# Computed Effects of Heavy-Chain Substitutions in an Antibody Fv Against a DUF6894 Family Protein

A phenylalanine flanked by an aspartate and a leucine marks one loop of the target, with an arginine immediately before the aspartate. Nonpolar surface and both signs of charge therefore lie within four consecutive residues. The target was a DUF6894 family protein from Bradyrhizobium, of which the sequence shown may be a single domain. The binder was an antibody Fv, a paired heavy and light chain. No binding was measured here: the structures and the outcomes alike were computed.

Target sequence: MTRYYFDLIGEVPARDFLGHECSSEMEAREHASFIAHRIGNEHPHFVKPGNQIAVREEGGDAFYQAPIALTSRSGHH

Starting design: VH: EVQLVESGGGLVQPGGSLRLSCAASGFTVFTYIIHWVRQAPGKGLEWVASIQLAYGYIYYADSVKGRFTISADTSKNTAYLQMNSLRAEDTAVYYCARGDNSPDSYLTFHYWGQGTLVTVSS VL: DIQMTQSPSSLSASVGDRVTITCRASQSISNYLAWYQQKPGKAPKLLIYSASTLQSGVPSRFSGSRSGTDFTLTISSLQPEDFATYYCQQSYARPGLSITFGQGTKVEIK

Backbone model:
């Protein structure tokens, strides 16, 4: 398990100080997409170019970014 | 320029409910961690609850779990503390507080409101 | 749970005195400790975070230090406005974000 951090970057940034433990980078990328869609669905005004979730390890540089986005229409997840 | 203003305190009977508000200005409640800290008359400080709305992080002290609910509304830039099943030991001044965005101090309380008094008494 | 044991509970001092207040954590918290000042009827004011970093606008007579799990707030030359109650607070809060304060130290005029 490795702890990853999911910073909101863009016009109203937020630093993820608590992070989330993931078993792999793939899990971390999936979690980033989950956060990005939750923000987009709950706060649609954040769905703008440049507003992204940046994924990093502790002390590291961001290695993945997920854009803030609406979840496409779906009855299942 | 950062300000926090609590409201909603008052006198309530045991078992009653109150909702406290923390109106924020000079920053958005969406990105910062907002805390509630209380102080019983003549006593020390006790952390109650925290929220970081951007990530959906919500935490409670054991003494209030199941009775209190913290929330926030970005459109009103306000955090809330819904207090149910109130007890005499919940009597206190309730402060809302905010940290900053620094890794070294994000759970440190840089800004405090003036407090709002909650009295739970028969 | 991380318990913070603060001492003394109160002290009497004169203007110009060197005042030392201590706080002990029940486990390692690294440098994640803050100090606050509170005057009657007022909200607490942050003095020091990260054990030894002075908050902006706080006078240089205040300082903090760490030795293991023991933390010290020092006021090098007590001023009239420093008569207050002081609290330590662990900001380590892991896991589950459990924030705790010391019980406070009241600094009174001798």
């Amino acid at each position: 398990m490795t702890r990853y951090y999911f910073d909101l970057i863009g016009e109203v940034p937020a630093r993820d100080f608590l992070g989330h433990e993931c078993s792999s980078e793939m899990e971390a990328r999936e979690h980033a997409s989950f956060i990005a869609h939750r923000i987009g669905n709950e706060h649609p005004h954040f769905v703008k170019p440049g507003n992204q979730i940046a994924v990093r390890e502790e002390g590291g540089d961001a290695f993945y970014q997920a854009p803030i986005a609406l979840t496409s229409r779906s009855g299942h997840h | 320029e950062v300000q926090l203003v609590e409201s909603g305190g008052g006198l309530v009977q045991p078992g009653g409910s109150l909702r406290l508000s923390c109106a924020a200005s000079g920053f958005t409640v969406f990105t910062y961690i907002i805390h509630w800290v209380r102080q019983a008359p003549g006593k020390g400080l006790e952390w109650v609850a925290s929220i970081q709305l951007a990530y959906g992080y919500i935490y409670y002290a054991d003494s209030v779990k199941g009775r209190f609910t913290i929330s926030a509304d970005t459109s009103k830039n306000t955090a809330y503390l819904q207090m149910n099943s109130l007890r005499a030991e919940d009597t206190a001044v309730y402060y809302c507080a905010r940290g900053d965005n620094s890794p070294d101090s994000y759970l440190t309380f840089h800004y405090w409101g003036q407090g709002t008094l909650v009295t739970v008494s028969s | 749970d991380i318990q913070m044991t603060q001492s003394p509970s109160s002290l009497s001092a004169s203007v110009g005195d060197r005042v030392t207040i201590t706080c002990r954590a029940s486990q390692s918290i690294s440098n994640y400790l803050a100090w606050y000042q509170q005057k009657p009827g007022k909200a607490p004011k942050l003095l020091i975070y990260s054990a030894s970093t002075l908050q902006s606008g706080v006078p240089s007579r205040f300082s903090g230090s760490r030795s293991g799990t023991d933390f010290t707030l020092t006021i090098s030359s007590l001023q009239p406005e420093d008569f207050a109650t002081y609290y330590c607070q662990q900001s380590y809060a892991r896991p589950g974000l459990s924030i705790t304060f010391g019980q406070g130290t009241k600094v009174e005029i001798k």

Residues were numbered sequentially along each chain. The loop described above comprises target Arg15, Asp16, Phe17 and Leu18. Around it lay target strand residues, including Phe6 and Leu8, and helix residues Arg38, Ile39 and Phe46. In the starting design, heavy-chain Tyr55 and Tyr57 (CDR-H2) and Tyr106 (CDR-H3) met the loop, while heavy-chain Phe30 (CDR-H1) lay against the helical side. Each candidate below carried one substitution and was compared with the incumbent, the best design up to that point. The starting design was the first incumbent.

1. Candidate 1 placed methionine in place of heavy-chain Thr31, in CDR-H1. The substitution was predicted to hurt binding, and the incumbent was retained. Thr31 had rested against target Val12, Pro13 and Ala14; Met31 touched Phe46 instead. Heavy-chain Phe30 lost its own contact with Phe46, Tyr55 lost Ala14, and the backbone hydrogen bond from Ala54 to Arg38 disappeared. The longer side chain may have displaced its neighbours, giving up more than it gained.

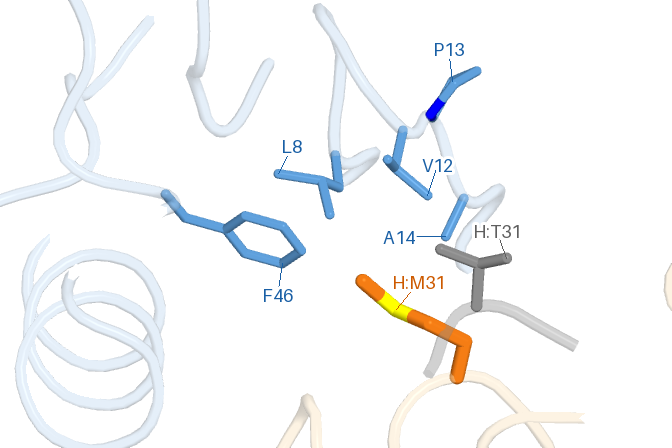
Methionine in place of heavy-chain Thr31 (old side chain gray, new one orange, target residues blue), with target Leu8, Val12, Pro13, Ala14 and Phe46. Here and below, any dashes link polar atoms that lie close in one sampled model; a bond that most other predictions lack is treated as absent in the text.

2. Candidate 2 placed lysine in place of heavy-chain Phe30, in CDR-H1. With this substitution, contact with the target was predicted to weaken greatly, and the incumbent was retained. Phe30 had packed against target Ile39, His43 and Phe46. For Lys30 the model gave no placement reliable enough to compare. A positively charged chain is probably a poor replacement for an aromatic ring beside Ile39 and Phe46.

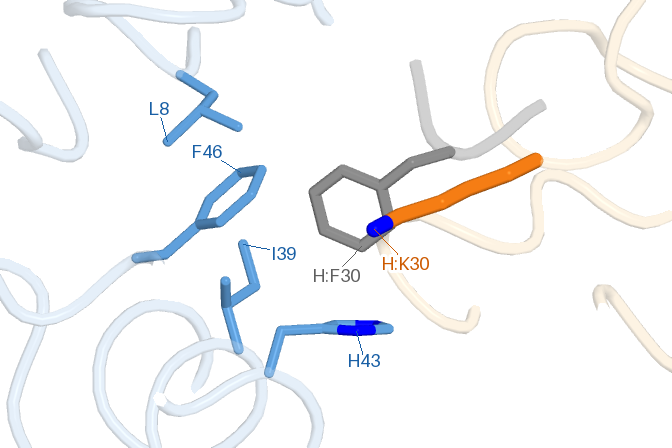
Lysine in place of heavy-chain Phe30, with target Leu8, Ile39, His43 and Phe46.

3. Candidate 3 placed glutamate in place of heavy-chain Ala54, in CDR-H2. Against the incumbent, this variant was predicted to lose on affinity by a wide margin, and it was not carried forward. Ala54 had made a hydrogen bond to target Arg38 through its backbone. Glu54 had no dependable modelled position, so the fate of that bond is unclear. A larger, charged side chain may fit poorly near nonpolar Leu8 and Ile39, even with Arg38 close by.

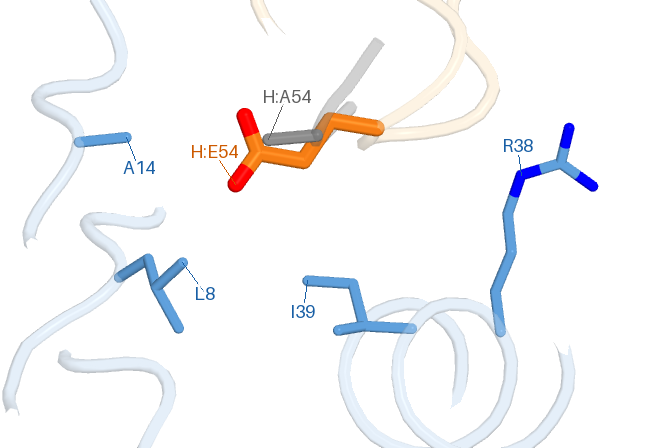
Glutamate in place of heavy-chain Ala54, with target Leu8, Ala14, Arg38 and Ile39.

4. Candidate 4 placed isoleucine in place of heavy-chain Tyr106, in CDR-H3. The substitution was predicted to matter little for binding, and the incumbent was retained. Tyr106 had packed against target Phe17, and Ile106 did the same. The likely reading is that a nonpolar surface against Phe17 was enough here, whether or not it was aromatic.

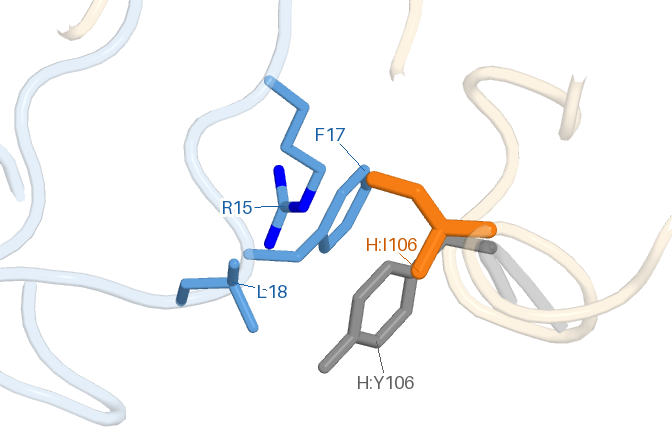
Isoleucine in place of heavy-chain Tyr106, with target Arg15, Phe17 and Leu18.

5. Candidate 5 placed phenylalanine in place of heavy-chain Tyr57, in CDR-H2. With this substitution, contact with the target was predicted to weaken, and the incumbent was retained. Tyr57 had hydrogen-bonded to target Asp16 while packing against Asp16 and Leu18. Phe57 kept only the contact with Leu18, although heavy-chain Ile33 gained one with Phe17. Losing the hydroxyl, and with it a polar partner for the charged Asp16, plausibly accounts for the decline.

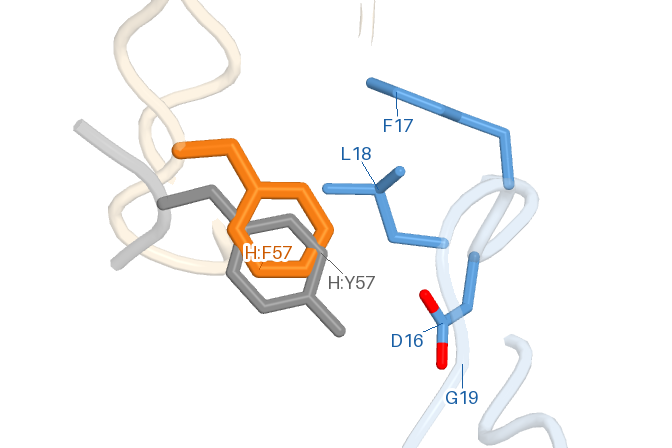
Phenylalanine in place of heavy-chain Tyr57, with target Asp16, Phe17, Leu18 and Gly19.

6. Candidate 6 placed phenylalanine in place of heavy-chain Tyr55, in CDR-H2. Against the incumbent, this variant was predicted to win on affinity by a wide margin, and it became the new incumbent. The Tyr55 side chain had hydrogen-bonded to the backbone of target Phe6, Leu8 and Ala14. Phe55 gave up those bonds but still packed against Phe6, Ala14, Arg15 and Asp16, exchanging Ile35 for Leu8. Elsewhere, heavy-chain Ile33 and Tyr106 gained Leu18 and Tyr57 gained Gly19, while Tyr59 lost Leu18 and Pro103 lost Arg15. A less polar ring may suit this largely nonpolar surrounding, but the contacts alone do not explain so large a gain.

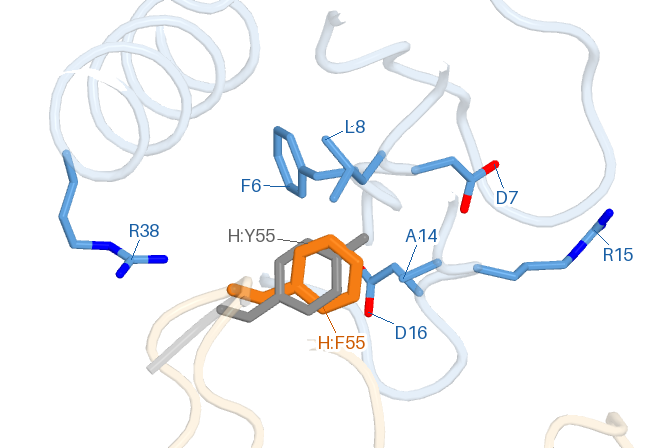
Phenylalanine in place of heavy-chain Tyr55, with target Phe6, Asp7, Leu8, Ala14, Arg15, Asp16 and Arg38.

7. Candidate 7 placed glutamate in place of heavy-chain Tyr106, in CDR-H3. The substitution was predicted to hurt binding, and the incumbent was retained. Tyr106 now packed against both target Phe17 and Leu18. Glu106 left both and formed a salt bridge with Arg15. Heavy-chain Gln52 also gained a hydrogen bond to the backbone of Arg15, but Tyr57 lost its bond to the backbone of Gly19. The new charge pairing apparently did not repay the lost nonpolar contact.

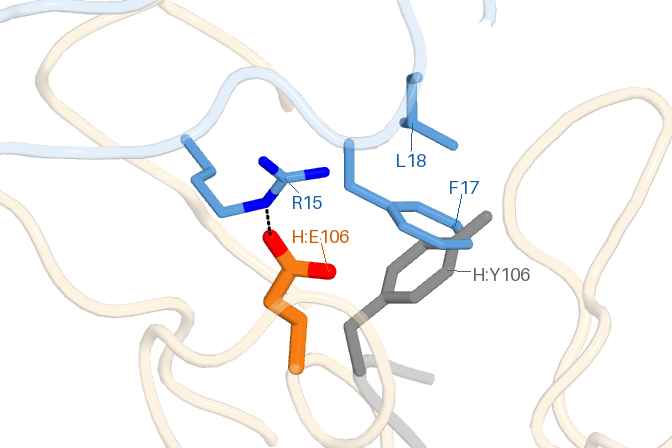
Glutamate in place of heavy-chain Tyr106, with target Arg15, Phe17 and Leu18.

8. Candidate 8 placed tyrosine in place of heavy-chain Gln52, in CDR-H2. With this substitution, contact with the target was predicted to persist at about the same strength, and the incumbent was retained. Gln52 had made only marginal contact with target Arg15 and Leu18. Tyr52 packed against Arg15 and its side chain hydrogen-bonded to the Arg15 backbone. Meanwhile heavy-chain Tyr57 lost its bond to the backbone of Gly19, and Tyr106 lost Leu18, which Tyr59 gained. These gains and losses may roughly have cancelled.

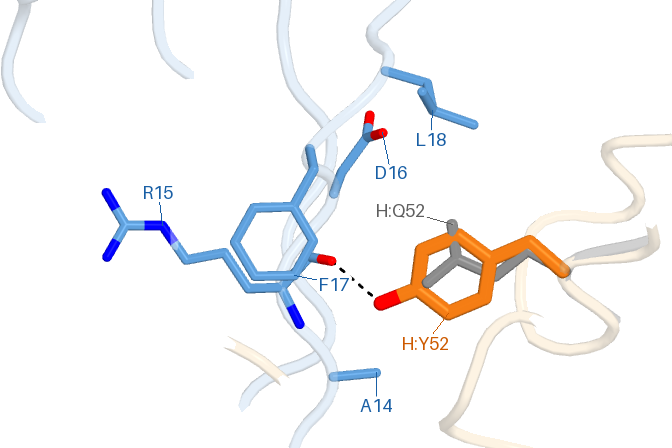
Tyrosine in place of heavy-chain Gln52, with target Ala14, Arg15, Asp16, Phe17 and Leu18.

9. Candidate 9 placed phenylalanine in place of heavy-chain Tyr106, in CDR-H3. Against the incumbent, this variant was predicted to tie on affinity, and the incumbent was retained. Tyr106 had packed against target Phe17 and Leu18, and Phe106 kept both contacts. The hydroxyl, which had no hydrogen bond to the target here, was probably dispensable.

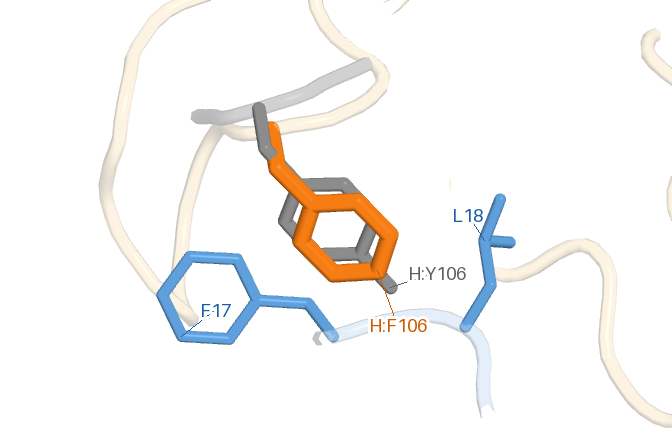
Phenylalanine in place of heavy-chain Tyr106, with target Phe17 and Leu18.

10. Candidate 10 placed glutamine in place of heavy-chain Ala54, in CDR-H2. The substitution was predicted to hurt binding severely, and the incumbent was retained. The backbone hydrogen bond from Ala54 to target Arg38 was lost, and Gln54 packed against Ile39. Neighbours shifted too: heavy-chain Phe30 exchanged Phe46 for Arg38 and Glu42, while Phe55 lost Phe6 and gained a backbone hydrogen bond to His31. A long polar side chain seems ill suited to this spot.

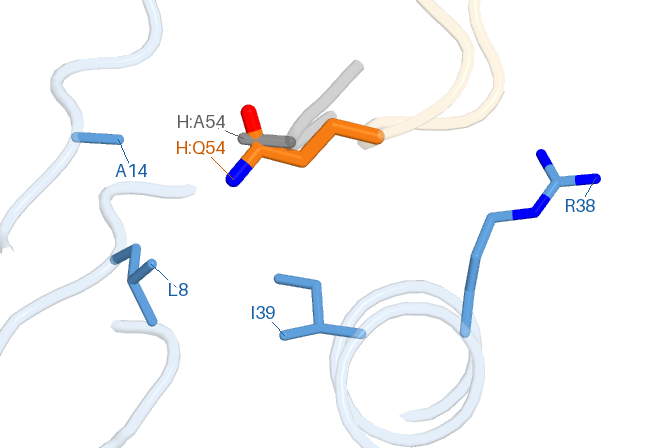
Glutamine in place of heavy-chain Ala54, with target Leu8, Ala14, Arg38 and Ile39.

11. Candidate 11 placed valine in place of heavy-chain Ala54, in CDR-H2. With this substitution, contact with the target was predicted to strengthen, and the variant became the new incumbent. Val54 kept the backbone hydrogen bond to target Arg38 and added packing against Leu8. In exchange, heavy-chain Phe55 lost Leu8 and Ile33 lost Leu18. A modest increase in nonpolar bulk may be what this position accommodates.

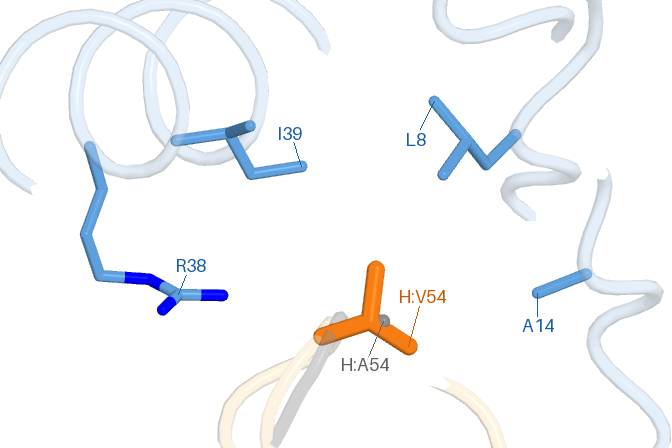
Valine in place of heavy-chain Ala54, with target Leu8, Ala14, Arg38 and Ile39.

12. Candidate 12 placed proline in place of heavy-chain Leu53, in CDR-H2. Against the incumbent, this variant was predicted to win on affinity, and it became the new incumbent. Both Leu53 and Pro53 hydrogen-bonded to target Arg38 through the backbone, so the direct contact did not change. Elsewhere, heavy-chain Ile33 gained target Leu18 and Tyr57 gained His20, while light-chain Arg94 no longer lay close to the like-charged target Arg3. Easing that repulsion may have contributed, but the contacts do not settle the cause.

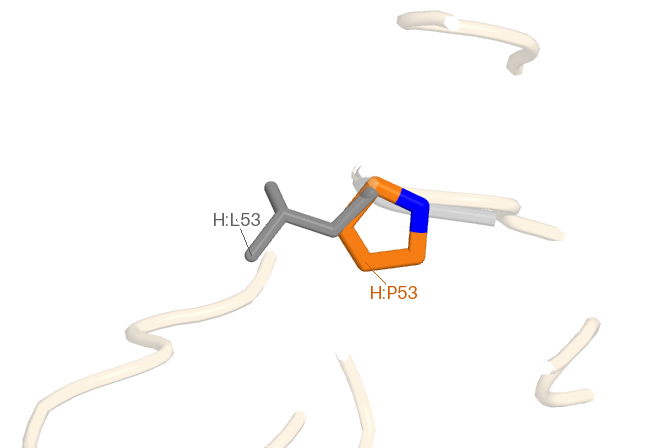
Proline in place of heavy-chain Leu53, with no target residue close enough to be drawn.

13. Candidate 13 placed arginine in place of heavy-chain Tyr106, in CDR-H3. The substitution was predicted to hurt binding severely, and the incumbent was retained. Tyr106 had packed against target Phe17 and Leu18; Arg106 kept only Phe17. Heavy-chain Ile33 also lost Leu18, Tyr57 lost His20, and Pro103 moved from Phe17 to Arg15. A positive charge is probably unwelcome at this nonpolar contact, with target Arg15 nearby.

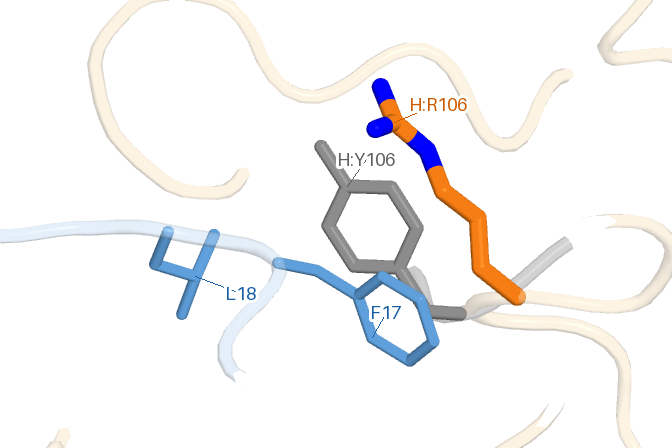
Arginine in place of heavy-chain Tyr106, with target Phe17 and Leu18.

14. Candidate 14 placed threonine in place of heavy-chain Tyr57, in CDR-H2. With this substitution, contact with the target was predicted to weaken greatly, and the incumbent was retained. The Tyr57 side chain had hydrogen-bonded to target Asp16 and to the backbone of Gly19, while packing against Asp16, Leu18, Gly19 and His20. Thr57 retained only Leu18. Heavy-chain Ile33 and Leu107 lost Leu18 as well. Threonine has a hydroxyl but is much smaller and lacks a ring, which probably explains why it could not cover the same surface.

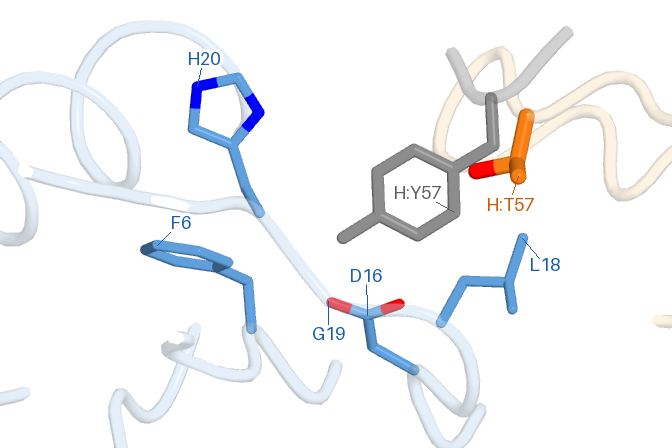
Threonine in place of heavy-chain Tyr57, with target Phe6, Asp16, Leu18, Gly19 and His20.

15. Candidate 15 placed tyrosine in place of heavy-chain Phe30, in CDR-H1. Against the incumbent, this variant was predicted to lose on affinity, and it was not carried forward. Phe30 had packed against target Ile39, His43 and Phe46; Tyr30 kept the last two but lost Ile39. Heavy-chain Val54 picked up Ile39, while Tyr57 lost His20. The added hydroxyl may be a poor match for a mainly nonpolar contact.

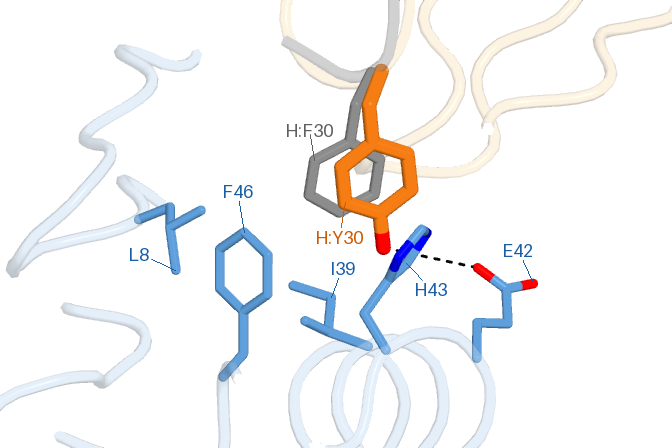
Tyrosine in place of heavy-chain Phe30, with target Leu8, Ile39, Glu42, His43 and Phe46.

16. Candidate 16 placed tryptophan in place of heavy-chain Tyr106, in CDR-H3. The substitution was predicted to hurt binding, and the incumbent was retained. Trp106 still packed against target Phe17 and Leu18, as Tyr106 had. The losses lay elsewhere: heavy-chain Ile33 and Leu107 both lost Leu18, and Tyr57 lost His20. The larger ring system may have crowded these neighbours.

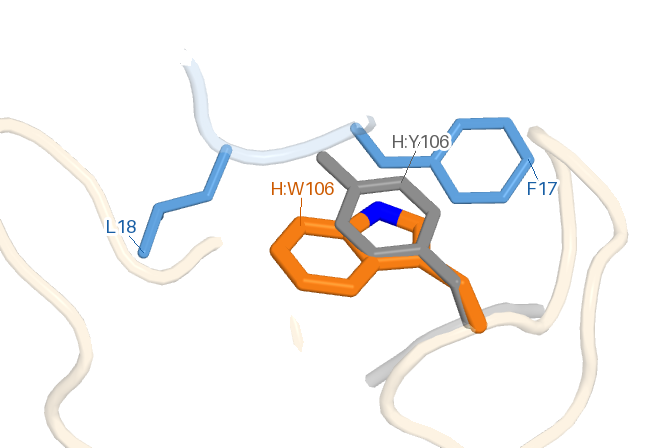
Tryptophan in place of heavy-chain Tyr106, with target Phe17 and Leu18.

The best design overall was candidate 12, which combined phenylalanine at heavy-chain position 55, valine at 54 and proline at 53. It was predicted to bind far better than the starting design, and its modelled interface was confident.

Final design: VH: EVQLVESGGGLVQPGGSLRLSCAASGFTVFTYIIHWVRQAPGKGLEWVASIQPVFGYIYYADSVKGRFTISADTSKNTAYLQMNSLRAEDTAVYYCARGDNSPDSYLTFHYWGQGTLVTVSS VL: DIQMTQSPSSLSASVGDRVTITCRASQSISNYLAWYQQKPGKAPKLLIYSASTLQSGVPSRFSGSRSGTDFTLTISSLQPEDFATYYCQQSYARPGLSITFGQGTKVEIK

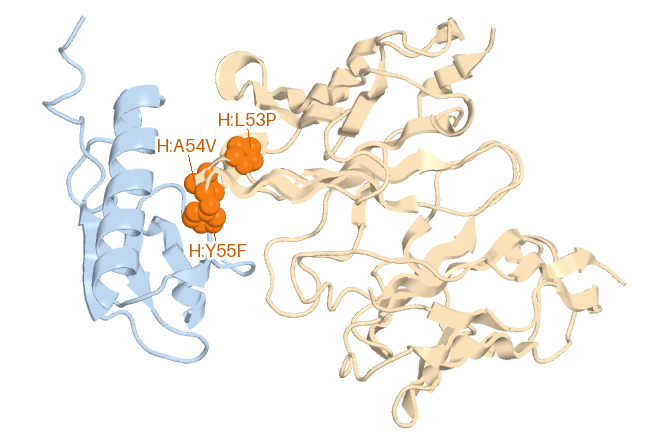
The whole final complex, with the target in pale blue, the binder in pale orange and the side chains that differ from the start as orange spheres.

The predictions favored a binder that covers the target's Arg15 to His20 stretch with heavy-chain CDR-H2 and CDR-H3 while anchoring CDR-H1 on the helical side. At position 57, they favored tyrosine, which combines a ring with a hydroxyl that can hydrogen-bond to Asp16; phenylalanine and threonine each fell short. At position 55, phenylalanine was strongly preferred to tyrosine, despite the hydrogen bonds given up.

Position 54 favored a compact nonpolar side chain, valine above alanine, with the backbone bond to Arg38 kept; glutamate and glutamine fared far worse. Proline was favored over leucine at position 53, for reasons that remain uncertain. At position 30, phenylalanine against Ile39, His43 and Phe46 was preferred to tyrosine and, by far, to lysine. Threonine was preferred to methionine at position 31, while glutamine and tyrosine were about equal at position 52.

Position 106 called for a nonpolar contact with Phe17 of moderate size: tyrosine, phenylalanine and isoleucine were nearly interchangeable, tryptophan was worse, and charge of either sign was disfavored, even when glutamate paired with Arg15. The chief things to avoid, on these predictions, are charge at positions 30, 54 and 106, and the loss of the tyrosine facing Asp16.